# Side-chain changes in an antibody against an IraD/Gp25-like protein

The target was the IraD/Gp25-like domain-containing protein of *Persephonella hydrogeniphila*.

Target sequence: MMLKTEFQNLLEDINQSIDVILFTRKGEKIFEPEFGCGIWELLDRGIEQVPVLIASVYDALNKWEKRIRVDKVKINSFEPNTGQVSIEIYYTMRNNNERGIYRGNLS

Starting Fv, numbered sequentially along each chain: VH: EVQLVQSGAEVKKPGDSLKISCKGSGYTFTAHGIGWVRQKPGKGLEWMGIIDPDDLEIRYSPSSLGQVSISVDKSISTAYLQWSSLKASDTAMYYCARALGRVTIGIGTGIFDYWGQGTLVTVSS VL: QSVLTQPPSVSAAPGQKVTISCSGSNSNIGRYEVSWYQQLPETAPKLLIYENDKRASGIPDRFSGSKSGTSATLGITGLQTGDEADYYCGTADFSLAADVFGTGTKVTVL

Folding the sequences together gives this model.
């Protein structure tokens, strides 16, 4: 049985992990160059197709955050001129079926 | 108890319009995607499309795009599948199904954990 | 024709084991998790397996799933007459940007 405080810490840890994964370019972590999200290369190349951007986020989370099943990746807004992307991640923890939401702005 | 209850069987002629329904109960309707699956006589299951009832995002299969419309009315927890002009080749059993959770449209979480009983649509002269 | 190919039929005597393959590609099974559905005669499909190898609620452990590369397999041990049904794999496909079902496999209990 998990205490409420331990559950909240787990949710925060997962959301911090998601944040780190999404904000890390592949190659940025010198000793683990595959770690991170491919969305940055797509944005650098000017790719604006939302489904392709979503796929890159989905792939990164499925590879690097194994504690969750990603239920939905939602791009709330995308500003092509600045490369700013507002994103929500809806997920379910695999061990207890509890749901969580990550919200972030990638820039 | 999660239930998906579909509207009754339909006998139609080519050119008729039709809207069939799928009412969800026993769960938070907007927390789960609703998909439509058809099965023509003697054939396998064919994924037609899915809607996220919360933000109304819809994805159609290539064969269904432009042929049918998927919609929801959140206020009565009901999803719809609609034709403007039926063809004889639309004769099939149509199932609605609930996704396990919210779904990323076109990317791999359309796991259907509860299914409606099906609506038989027969289109003939 | 579906991008997920299954054998049209398999059969075995009661108590035996059957396996059902689902062959795909890097665009689908190689990329996404696989689910399996059972459709008993004249009934709606029912979820058996999700996330490649997890049983849905109420599904006995004689049903199992696995995935390797671009293929998935459903196993049924201790075959019973009540298992006579059509079985479908399902997953997403990146190129289609949609979900797909396999071609279906009829299991016959001899």
């Amino acid at each position: 049985m998990m205490l409420k405080t331990e559950f909240q810490n787990l949710l925060e840890d997962i959301n911090q992990s998601i944040d780190v994964i999404l904000f890390t370019r592949k190659g940025e972590k010198i000793f683990e160059p595959e770690f991170g999200c491919g969305i940055w290369e797509l944005l650098d190349r000017g790719i604006e197709q939302v489904p392709v951007l979503i796929a890159s986020v989905y792939d990164a989370l499925n590879k690097w955050e194994k504690r969750i099943r990603v239920d939905k990746v939602k791009i709330n807004s995308f500003e092509p001129n600045t490369g700013q992307v507002s994103i929500e991640i809806y997920y379910t923890m695999r061990n207890n079926n509890e749901r969580g939401i990550y919200r972030g702005n990638l820039s | 108890e999660v239930q998906l209850v579909q509207s009754g069987a339909e006998v139609k002629k080519p050119g008729d319009s039709l809207k069939i329904s799928c009412k969800g109960s026993g769960y938070t309707f907007t927390a789960h995607g609703i998909g439509w699956v058809r099965q023509k006589p003697g054939k396998g299951l064919e994924w037609m499309g899915i809607i996220d009832p919360d933000d109304l995002e819809i994805r159609y299969s290539p064969s269904s795009l432009g042929q049918v419309s998927i919609s929801v009315d959140k206020s009565i927890s009901t999803a719809y599948l609609q034709w403007s002009s039926l063809k004889a080749s639309d004769t099939a059993m149509y199932y609605c199904a609930r996704a396990l959770g919210r779904v990323t449209i076109g990317i791999g979480t359309g796991i259907f954990d509860y299914w409606g009983q099906g609506t038989l649509v027969t289109v003939s002269s | 024709q579906s991008v997920l190919t299954q054998p049209p039929s398999v059969s075995a005597a009661p108590g035996q084991k059957v396996t059902i393959s689902c062959s795909g590609s890097n665009s689908n099974i190689g990329r996404y998790e696989v689910s399996w559905y059972q459709q008993l005669p004249e009934t709606a499909p029912k979820l058996l397996i999700y996330e490649n190898d997890k049983r849905a609620s109420g599904i006995p452990d004689r049903f199992s799933g696995s995935k390797s590369g671009t293929s998935a397999t459903l196993g049924i041990t201790g075959l019973q007459t009540g298992d006579e049904a059509d079985y479908y794999c399902g997953t997403a496909d990146f190129s289609l940007a949609a979900d797909v079902f396999g071609t279906g496999t009829k299991v016959t209990v001899l």

Every structure and every effect on binding described here was predicted by computation, and none was measured.

## 1. CDR-H1 and CDR-L2

VH Ala31Asp with VL Asp53Ser was predicted to be neutral, so the starting design remained the running best. VH Asp31 kept the alanine's backbone hydrogen bond to target Arg99, but its carboxylate formed no salt bridge. VL position 53 made no persistent contact in either form.

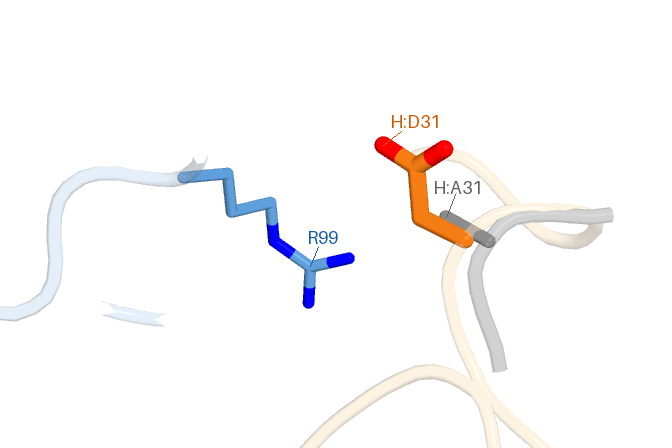
VH Ala31Asp beside target Arg99, with the old side chain gray, the new one orange and target residues blue. Only one of the repeated predictions is pictured each time, with dashes for its possible hydrogen bonds; the text follows the consensus of the predictions, so the two can differ.

## 2. CDR-H3 and CDR-L3

With VH Arg102Asn and VL Phe94Pro, computed binding went down, and both changes were discarded. VH Arg102 had rested against target Lys72 and Tyr90, despite the nearby positive charges of Lys72 and Lys74, while VL Phe94 had touched target Ala55. The variant could not be placed reliably. Lost packing may have outweighed any relief of repulsion.

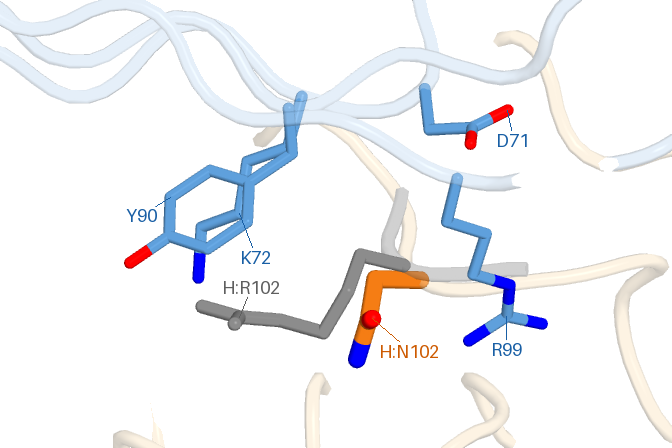
VH Arg102Asn with target Asp71, Lys72, Tyr90 and Arg99.

## 3. Threonines of CDR-H3

VH Thr104Ala and Thr109Gly left computed binding essentially unchanged and were not kept. VH Thr104 had hydrogen-bonded to the target's strand backbone at Asp71 and Val73, whereas alanine leaned on target Lys72. Glycine gave up the contact of VH Thr109 with target Tyr58. Neither hydroxyl appeared essential, although the new packing may have offset a loss.

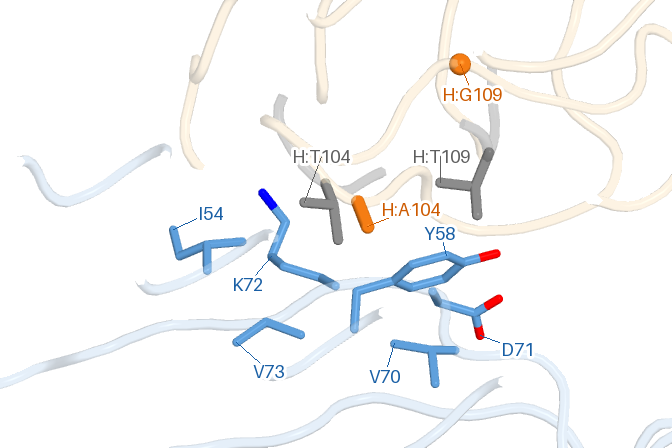
VH Thr104Ala and Thr109Gly with target Ile54, Tyr58 and Val70 to Val73.

## 4. CDR-H3 and CDR-L2

The combination of VH Leu100Lys, VH Gly101Arg and VL Glu51Leu was predicted to be strongly deleterious and was rejected. VH Leu100 had lain against target Arg69, VH Gly101 had grazed target Arg99, and VL Glu51 had formed salt bridges with target Arg69 and Arg94. No dependable complex emerged, plausibly because the changes added positive charge and removed an acid opposite these arginines.

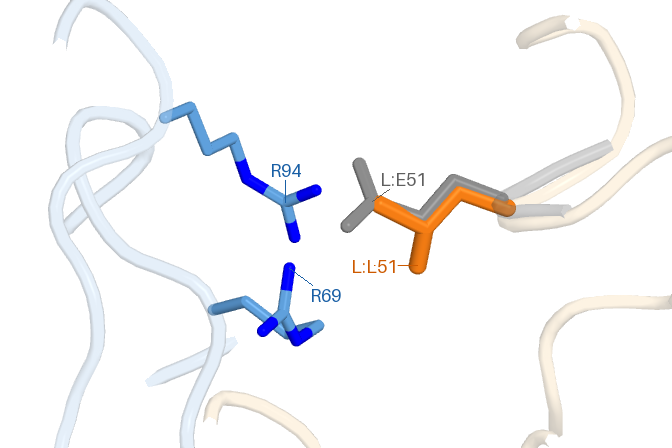
VL Glu51Leu, laid onto the earlier design's pose, with target Arg69 and Arg94.

## 5. CDR-H3 and CDR-L1

Computed binding fell sharply with VH Thr104Arg and VL Arg31Tyr, leaving the running best in place. The variant's position on the target was uncertain. Tyrosine could not reproduce the salt bridge from VL Arg31 to target Asp59. At VH position 104, where alanine had been tolerated, a long cation may have fitted poorly beside the strand bearing target Lys72.

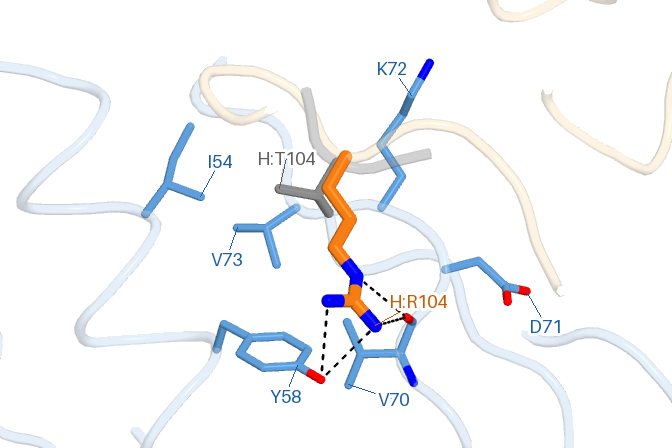
VH Thr104Arg with target Ile54, Tyr58 and Val70 to Val73.

## 6. CDR-H2 and CDR-H3

Together, VH Asp55Asn, Leu100Asn and Thr109Ile were predicted to be highly deleterious, and none was retained. VH Asp55, in CDR-H2, had paired with target Lys72 and Lys74, and an amide lacks the charge to do so. The other changes altered side chains lying against target Arg69 and Tyr58. Without a trustworthy complex, their separate contributions remained unknown.

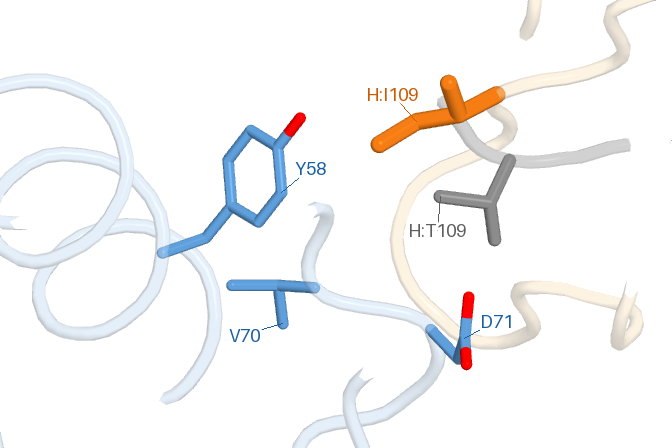
VH Thr109Ile with target Tyr58, Val70 and Asp71.

## 7. CDR-H3, CDR-L1 and CDR-L2

VH Ile111Gln, VL Glu33Asp and VL Lys54Arg were jointly predicted to be beneficial, and this variant became the running best. In CDR-L2, VL Lys54 had merely placed a like charge near target Arg94, whereas arginine lay against that loop residue and hydrogen-bonded to its backbone. The shorter VL Asp33 preserved the salt bridge to the same arginine, and VH Gln111 newly brushed target Arg69. A better fit around target Arg94 was a plausible cause, although no change was isolated.

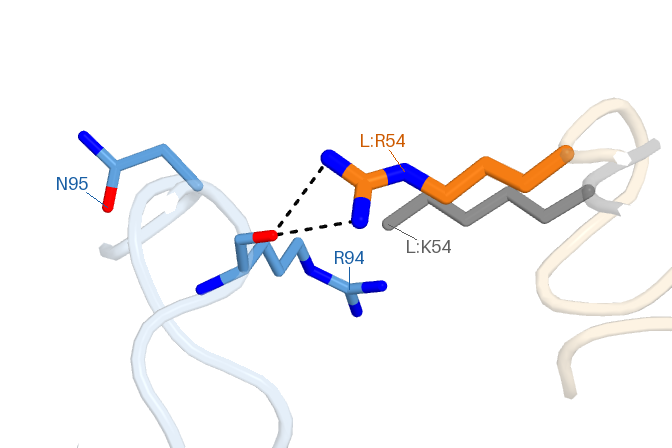
VL Lys54Arg with target Arg94 and Asn95.

## 8. CDR-H2, CDR-H3 and CDR-L2

A variant carrying VH Asp55Leu, VH Arg102Tyr and VL Arg54Gln showed a large drop in computed binding and was set aside. It found no reliable placement. Leucine removed an acid paired with target Lys72, tyrosine replaced the flexible arginine resting on that lysine, and glutamine replaced the newly acquired partner of target Arg94. Any of these could have contributed.

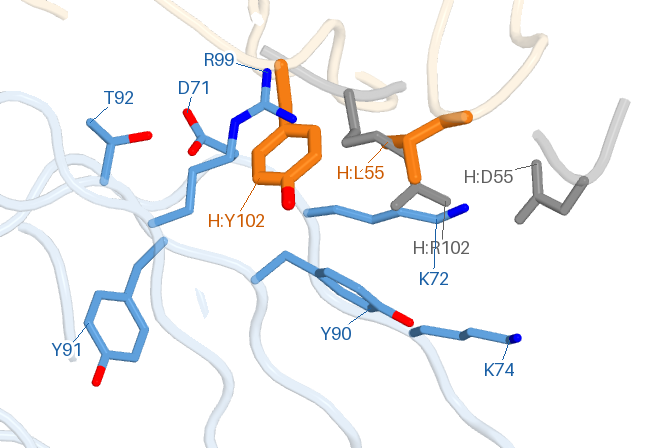
VH Arg102Tyr and Asp55Leu with target Asp71, Lys72, Lys74, Tyr90 to Thr92 and Arg99.

## 9. CDR-H1 and CDR-L2

Computed binding went up with VH Ala31Asp and VL Ala56Pro, and both were carried forward. In place of a backbone hydrogen bond, VH Asp31 now lay against target Arg99 and formed a salt bridge with it. VL Pro56 stayed clear of the target, and VL Phe94 lost its contact with target Ala55. Since the same aspartate had formed no bridge in the neutral first variant, any benefit from it apparently depended on the surrounding sequence.

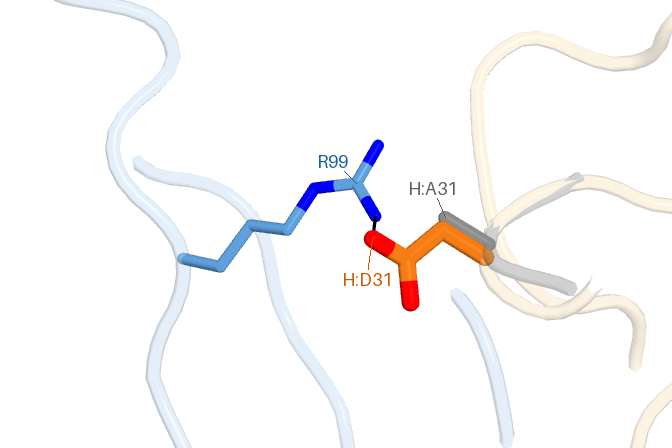
VH Ala31Asp with target Arg99.

## 10. CDR-L2 and CDR-L3

VL Asn52Asp, Ala92Gly and Asp99Pro were predicted to be beneficial as a set and entered the running best. None of these positions touched the target consistently before or after, so direct contacts did not explain the gain. Elsewhere, VH Arg102 regained contact with target Tyr90, as did VH Thr109 with target Tyr58. The glycine and proline in CDR-L3 may have indirectly repositioned the neighbouring CDR-H3.

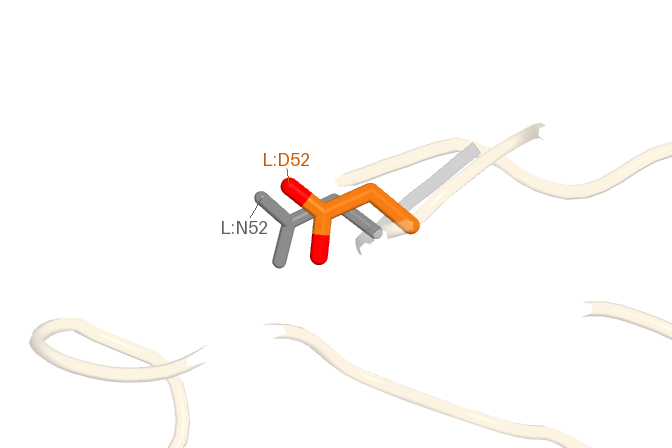
VL Asn52Asp, with no target residue near enough to be drawn.

## 11. CDR-H2 and CDR-L1

Pairing VH Asp52Glu with VL Asp33Gln lowered computed binding, and the running best stood. VH Asp52 had formed a close salt bridge with target Lys72, which the longer glutamate only skimmed. Uncharged VL Gln33 lost the bridge to target Arg94, retaining faint contact with it and Arg69. The backbone hydrogen bond from VH Val103 to target Lys72 also disappeared. These losses suggested that an acid's reach mattered as well as its charge.

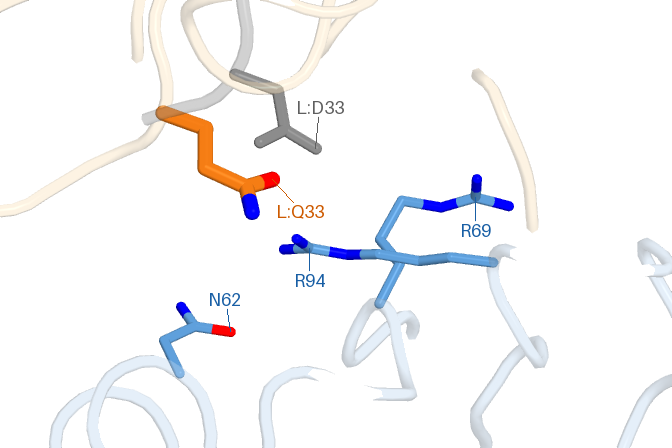
VL Asp33Gln with target Asn62, Arg69 and Arg94.

## 12. CDR-H3 and CDR-L1

The predicted effect of VH Ile107Gln, VL Arg31Lys and VL Tyr32Trp was neutral, and they were not adopted. VH Ile107 had covered target Ile54, Ala55 and Tyr58 on a helix; glutamine still met Ile54 and Tyr58 and added a hydrogen bond to the target backbone at Pro51. VL Lys31 kept the bridge to target Asp59 but lost a backbone hydrogen bond to target Asn62, and VL Trp32 maintained contact with target Tyr58. VH Thr104 gained helix contacts, while VH Glu57 lost its bridge to target Lys72. Gains and losses seemed to balance.

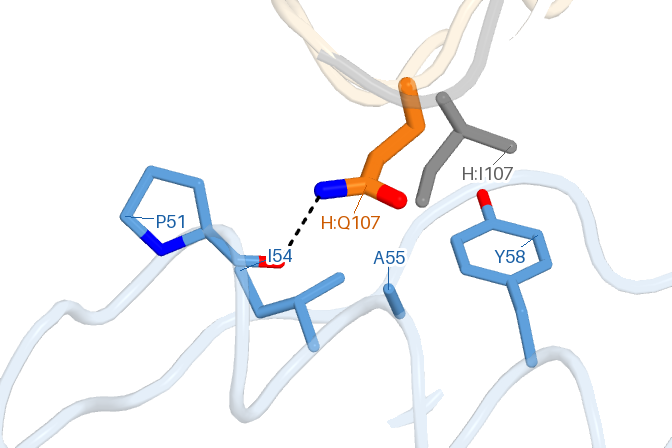
VH Ile107Gln with target Pro51, Ile54, Ala55 and Tyr58.

## 13. CDR-H1, CDR-H2 and CDR-H3

Introducing VH Asp31Pro, Asp52Asn and Ile107Val sent computed binding steeply down, so the variant was dropped. Its binding mode could not be predicted with confidence. The changes removed acids paired with target Arg99 and Lys72 and shortened the side chain facing the helix. Lost charge pairing was a likely contributor, although proline's backbone constraint or valine's shorter reach could also have mattered.

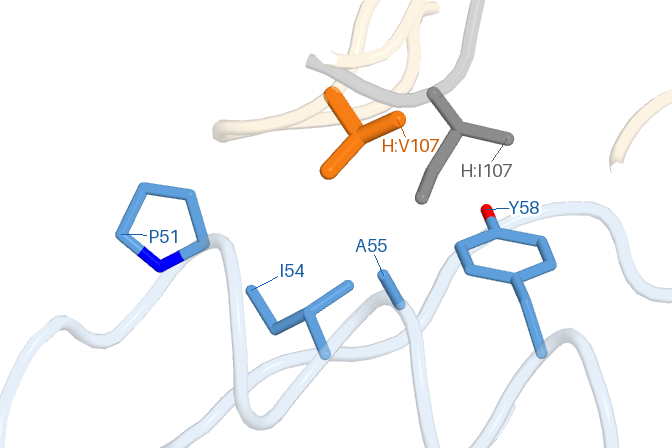
VH Ile107Val with target Pro51, Ile54, Ala55 and Tyr58.

## 14. CDR-H1 and CDR-H3

VH Asp31Ala, Leu100Ile and Gln111Leu proved strongly deleterious in the prediction and were not kept. None of the new residues held a lasting contact. Alanine forfeited the bridge to target Arg99, and both CDR-H3 positions lost touch with target Arg69. Packing against target Tyr90 and Arg94 also diminished. The isoleucine, branched closer to the backbone than leucine, suggested that hydrophobicity alone was insufficient at VH position 100.

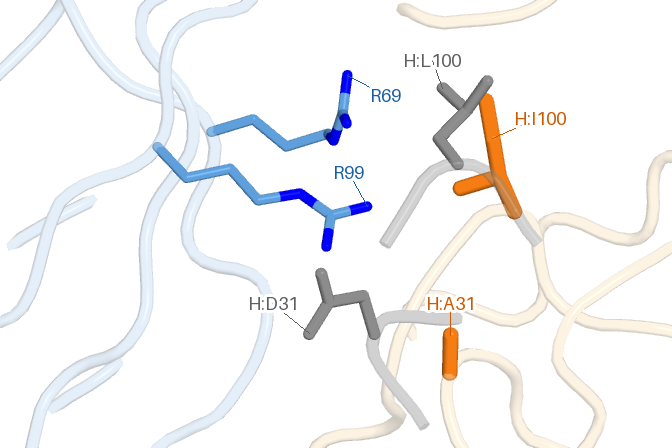
VH Leu100Ile and Asp31Ala with target Arg69 and Arg99.

## 15. CDR-H3 and CDR-L1

With VH Ile107Pro, VH Gly110Ala and VL Asp33Glu, computed binding declined greatly, and the running best was retained. VH Pro107 touched target Tyr58 but no longer Ile54 or Ala55, and VH Thr104 lost its hydrogen bonds to target Asp71. VH position 110 stayed off the target, while VL Glu33 still bridged to target Arg94. Adding proline and removing glycine both restrict a backbone, so distortion of CDR-H3 was a reasonable explanation.

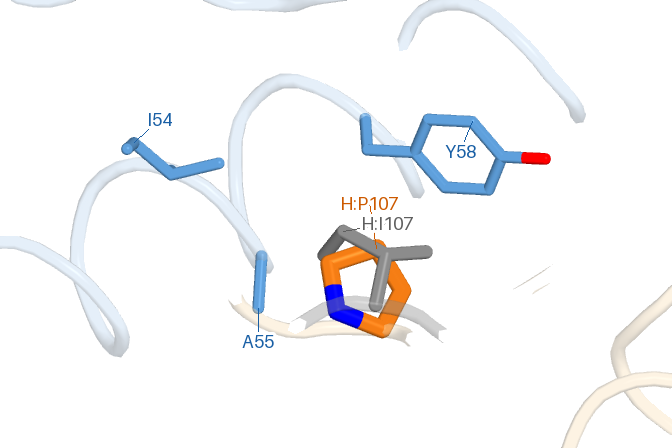
VH Ile107Pro with target Ile54, Ala55 and Tyr58.

## 16. CDR-H2, CDR-H3 and CDR-L2

VH Asp52Gln, VH Leu100Trp and VL Glu51Asp were predicted to be severely deleterious and were discarded. No credible complex was obtained. Glutamine removed a charge paired with target Lys72, the bulky tryptophan may have crowded target Arg69, and aspartate may have been too short to bridge target Arg69 and Arg94 as VL Glu51 had.

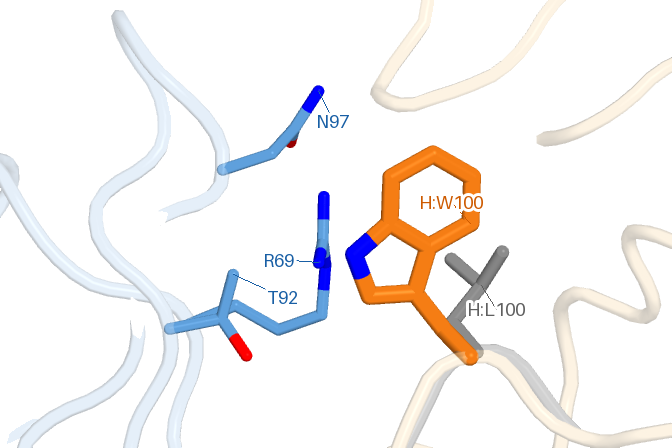
VH Leu100Trp with target Arg69, Thr92 and Asn97.

## 17. CDR-H3, CDR-L1 and the VL framework

Computed binding went far down with VH Arg102Ser, VL Tyr32Phe and VL Tyr50Leu, and none was adopted. Serine still touched target Lys72 but did not reach Tyr90, and the lysine lost its bonds with VH Glu57 and Val103. VL Phe32 remained against target Tyr58, while the framework change at VL position 50 removed a marginal contact with target Asn97. Removing repulsion again brought no net benefit, perhaps because VH Arg102 helped organize the site around target Lys72.

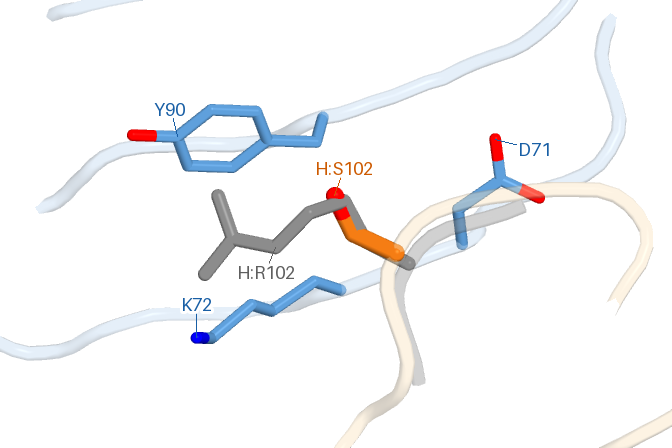
VH Arg102Ser with target Asp71, Lys72 and Tyr90.

## The resulting design

Variant 10 was the overall best. It carried VH Ala31Asp and Ile111Gln with VL Glu33Asp, Asn52Asp, Lys54Arg, Ala56Pro, Ala92Gly and Asp99Pro. Its predicted binding was far better than that of the starting design, although the interface was modelled with only moderate confidence.

Final sequence: VH: EVQLVQSGAEVKKPGDSLKISCKGSGYTFTDHGIGWVRQKPGKGLEWMGIIDPDDLEIRYSPSSLGQVSISVDKSISTAYLQWSSLKASDTAMYYCARALGRVTIGIGTGQFDYWGQGTLVTVSS VL: QSVLTQPPSVSAAPGQKVTISCSGSNSNIGRYDVSWYQQLPETAPKLLIYEDDRRPSGIPDRFSGSKSGTSATLGITGLQTGDEADYYCGTGDFSLAAPVFGTGTKVTVL

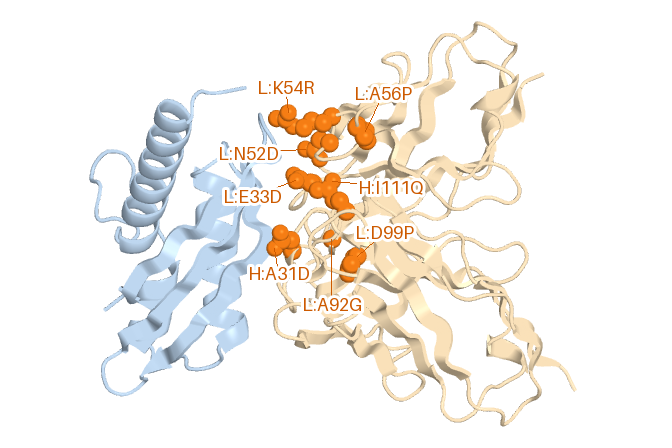
The final complex, with the target pale blue, the binder pale orange and side chains differing from the start as orange spheres.

## What the predictions favored

Above all, the predictions favored acids of suitable length opposite the target's basic residues. VH Asp52, Asp55 and Glu57 met target Lys72, VH Asp31 met target Arg99, VL Glu51 met target Arg69 and Arg94, and VL Asp33 also met target Arg94. Arginine could still suit this surface where it packed closely, as VH Arg102 did against target Lys72 and Tyr90 and VL Arg54 against target Arg94. Leucine was preferred at VH position 100, beside target Arg69, while VH Val103 and a small residue at VH position 104 lined the target strand.

The target helix was more permissive. It accepted isoleucine or glutamine at VH position 107, arginine or lysine at VL position 31 opposite target Asp59, and tyrosine or tryptophan at VL position 32 against target Tyr58.

Because changes came in groups, these preferences remained inferences. The predictions argued against neutralizing the paired acids, replacing VH Leu100 or Arg102, adding positive charge opposite target Arg69 and Lys72, and restricting the backbone of CDR-H3.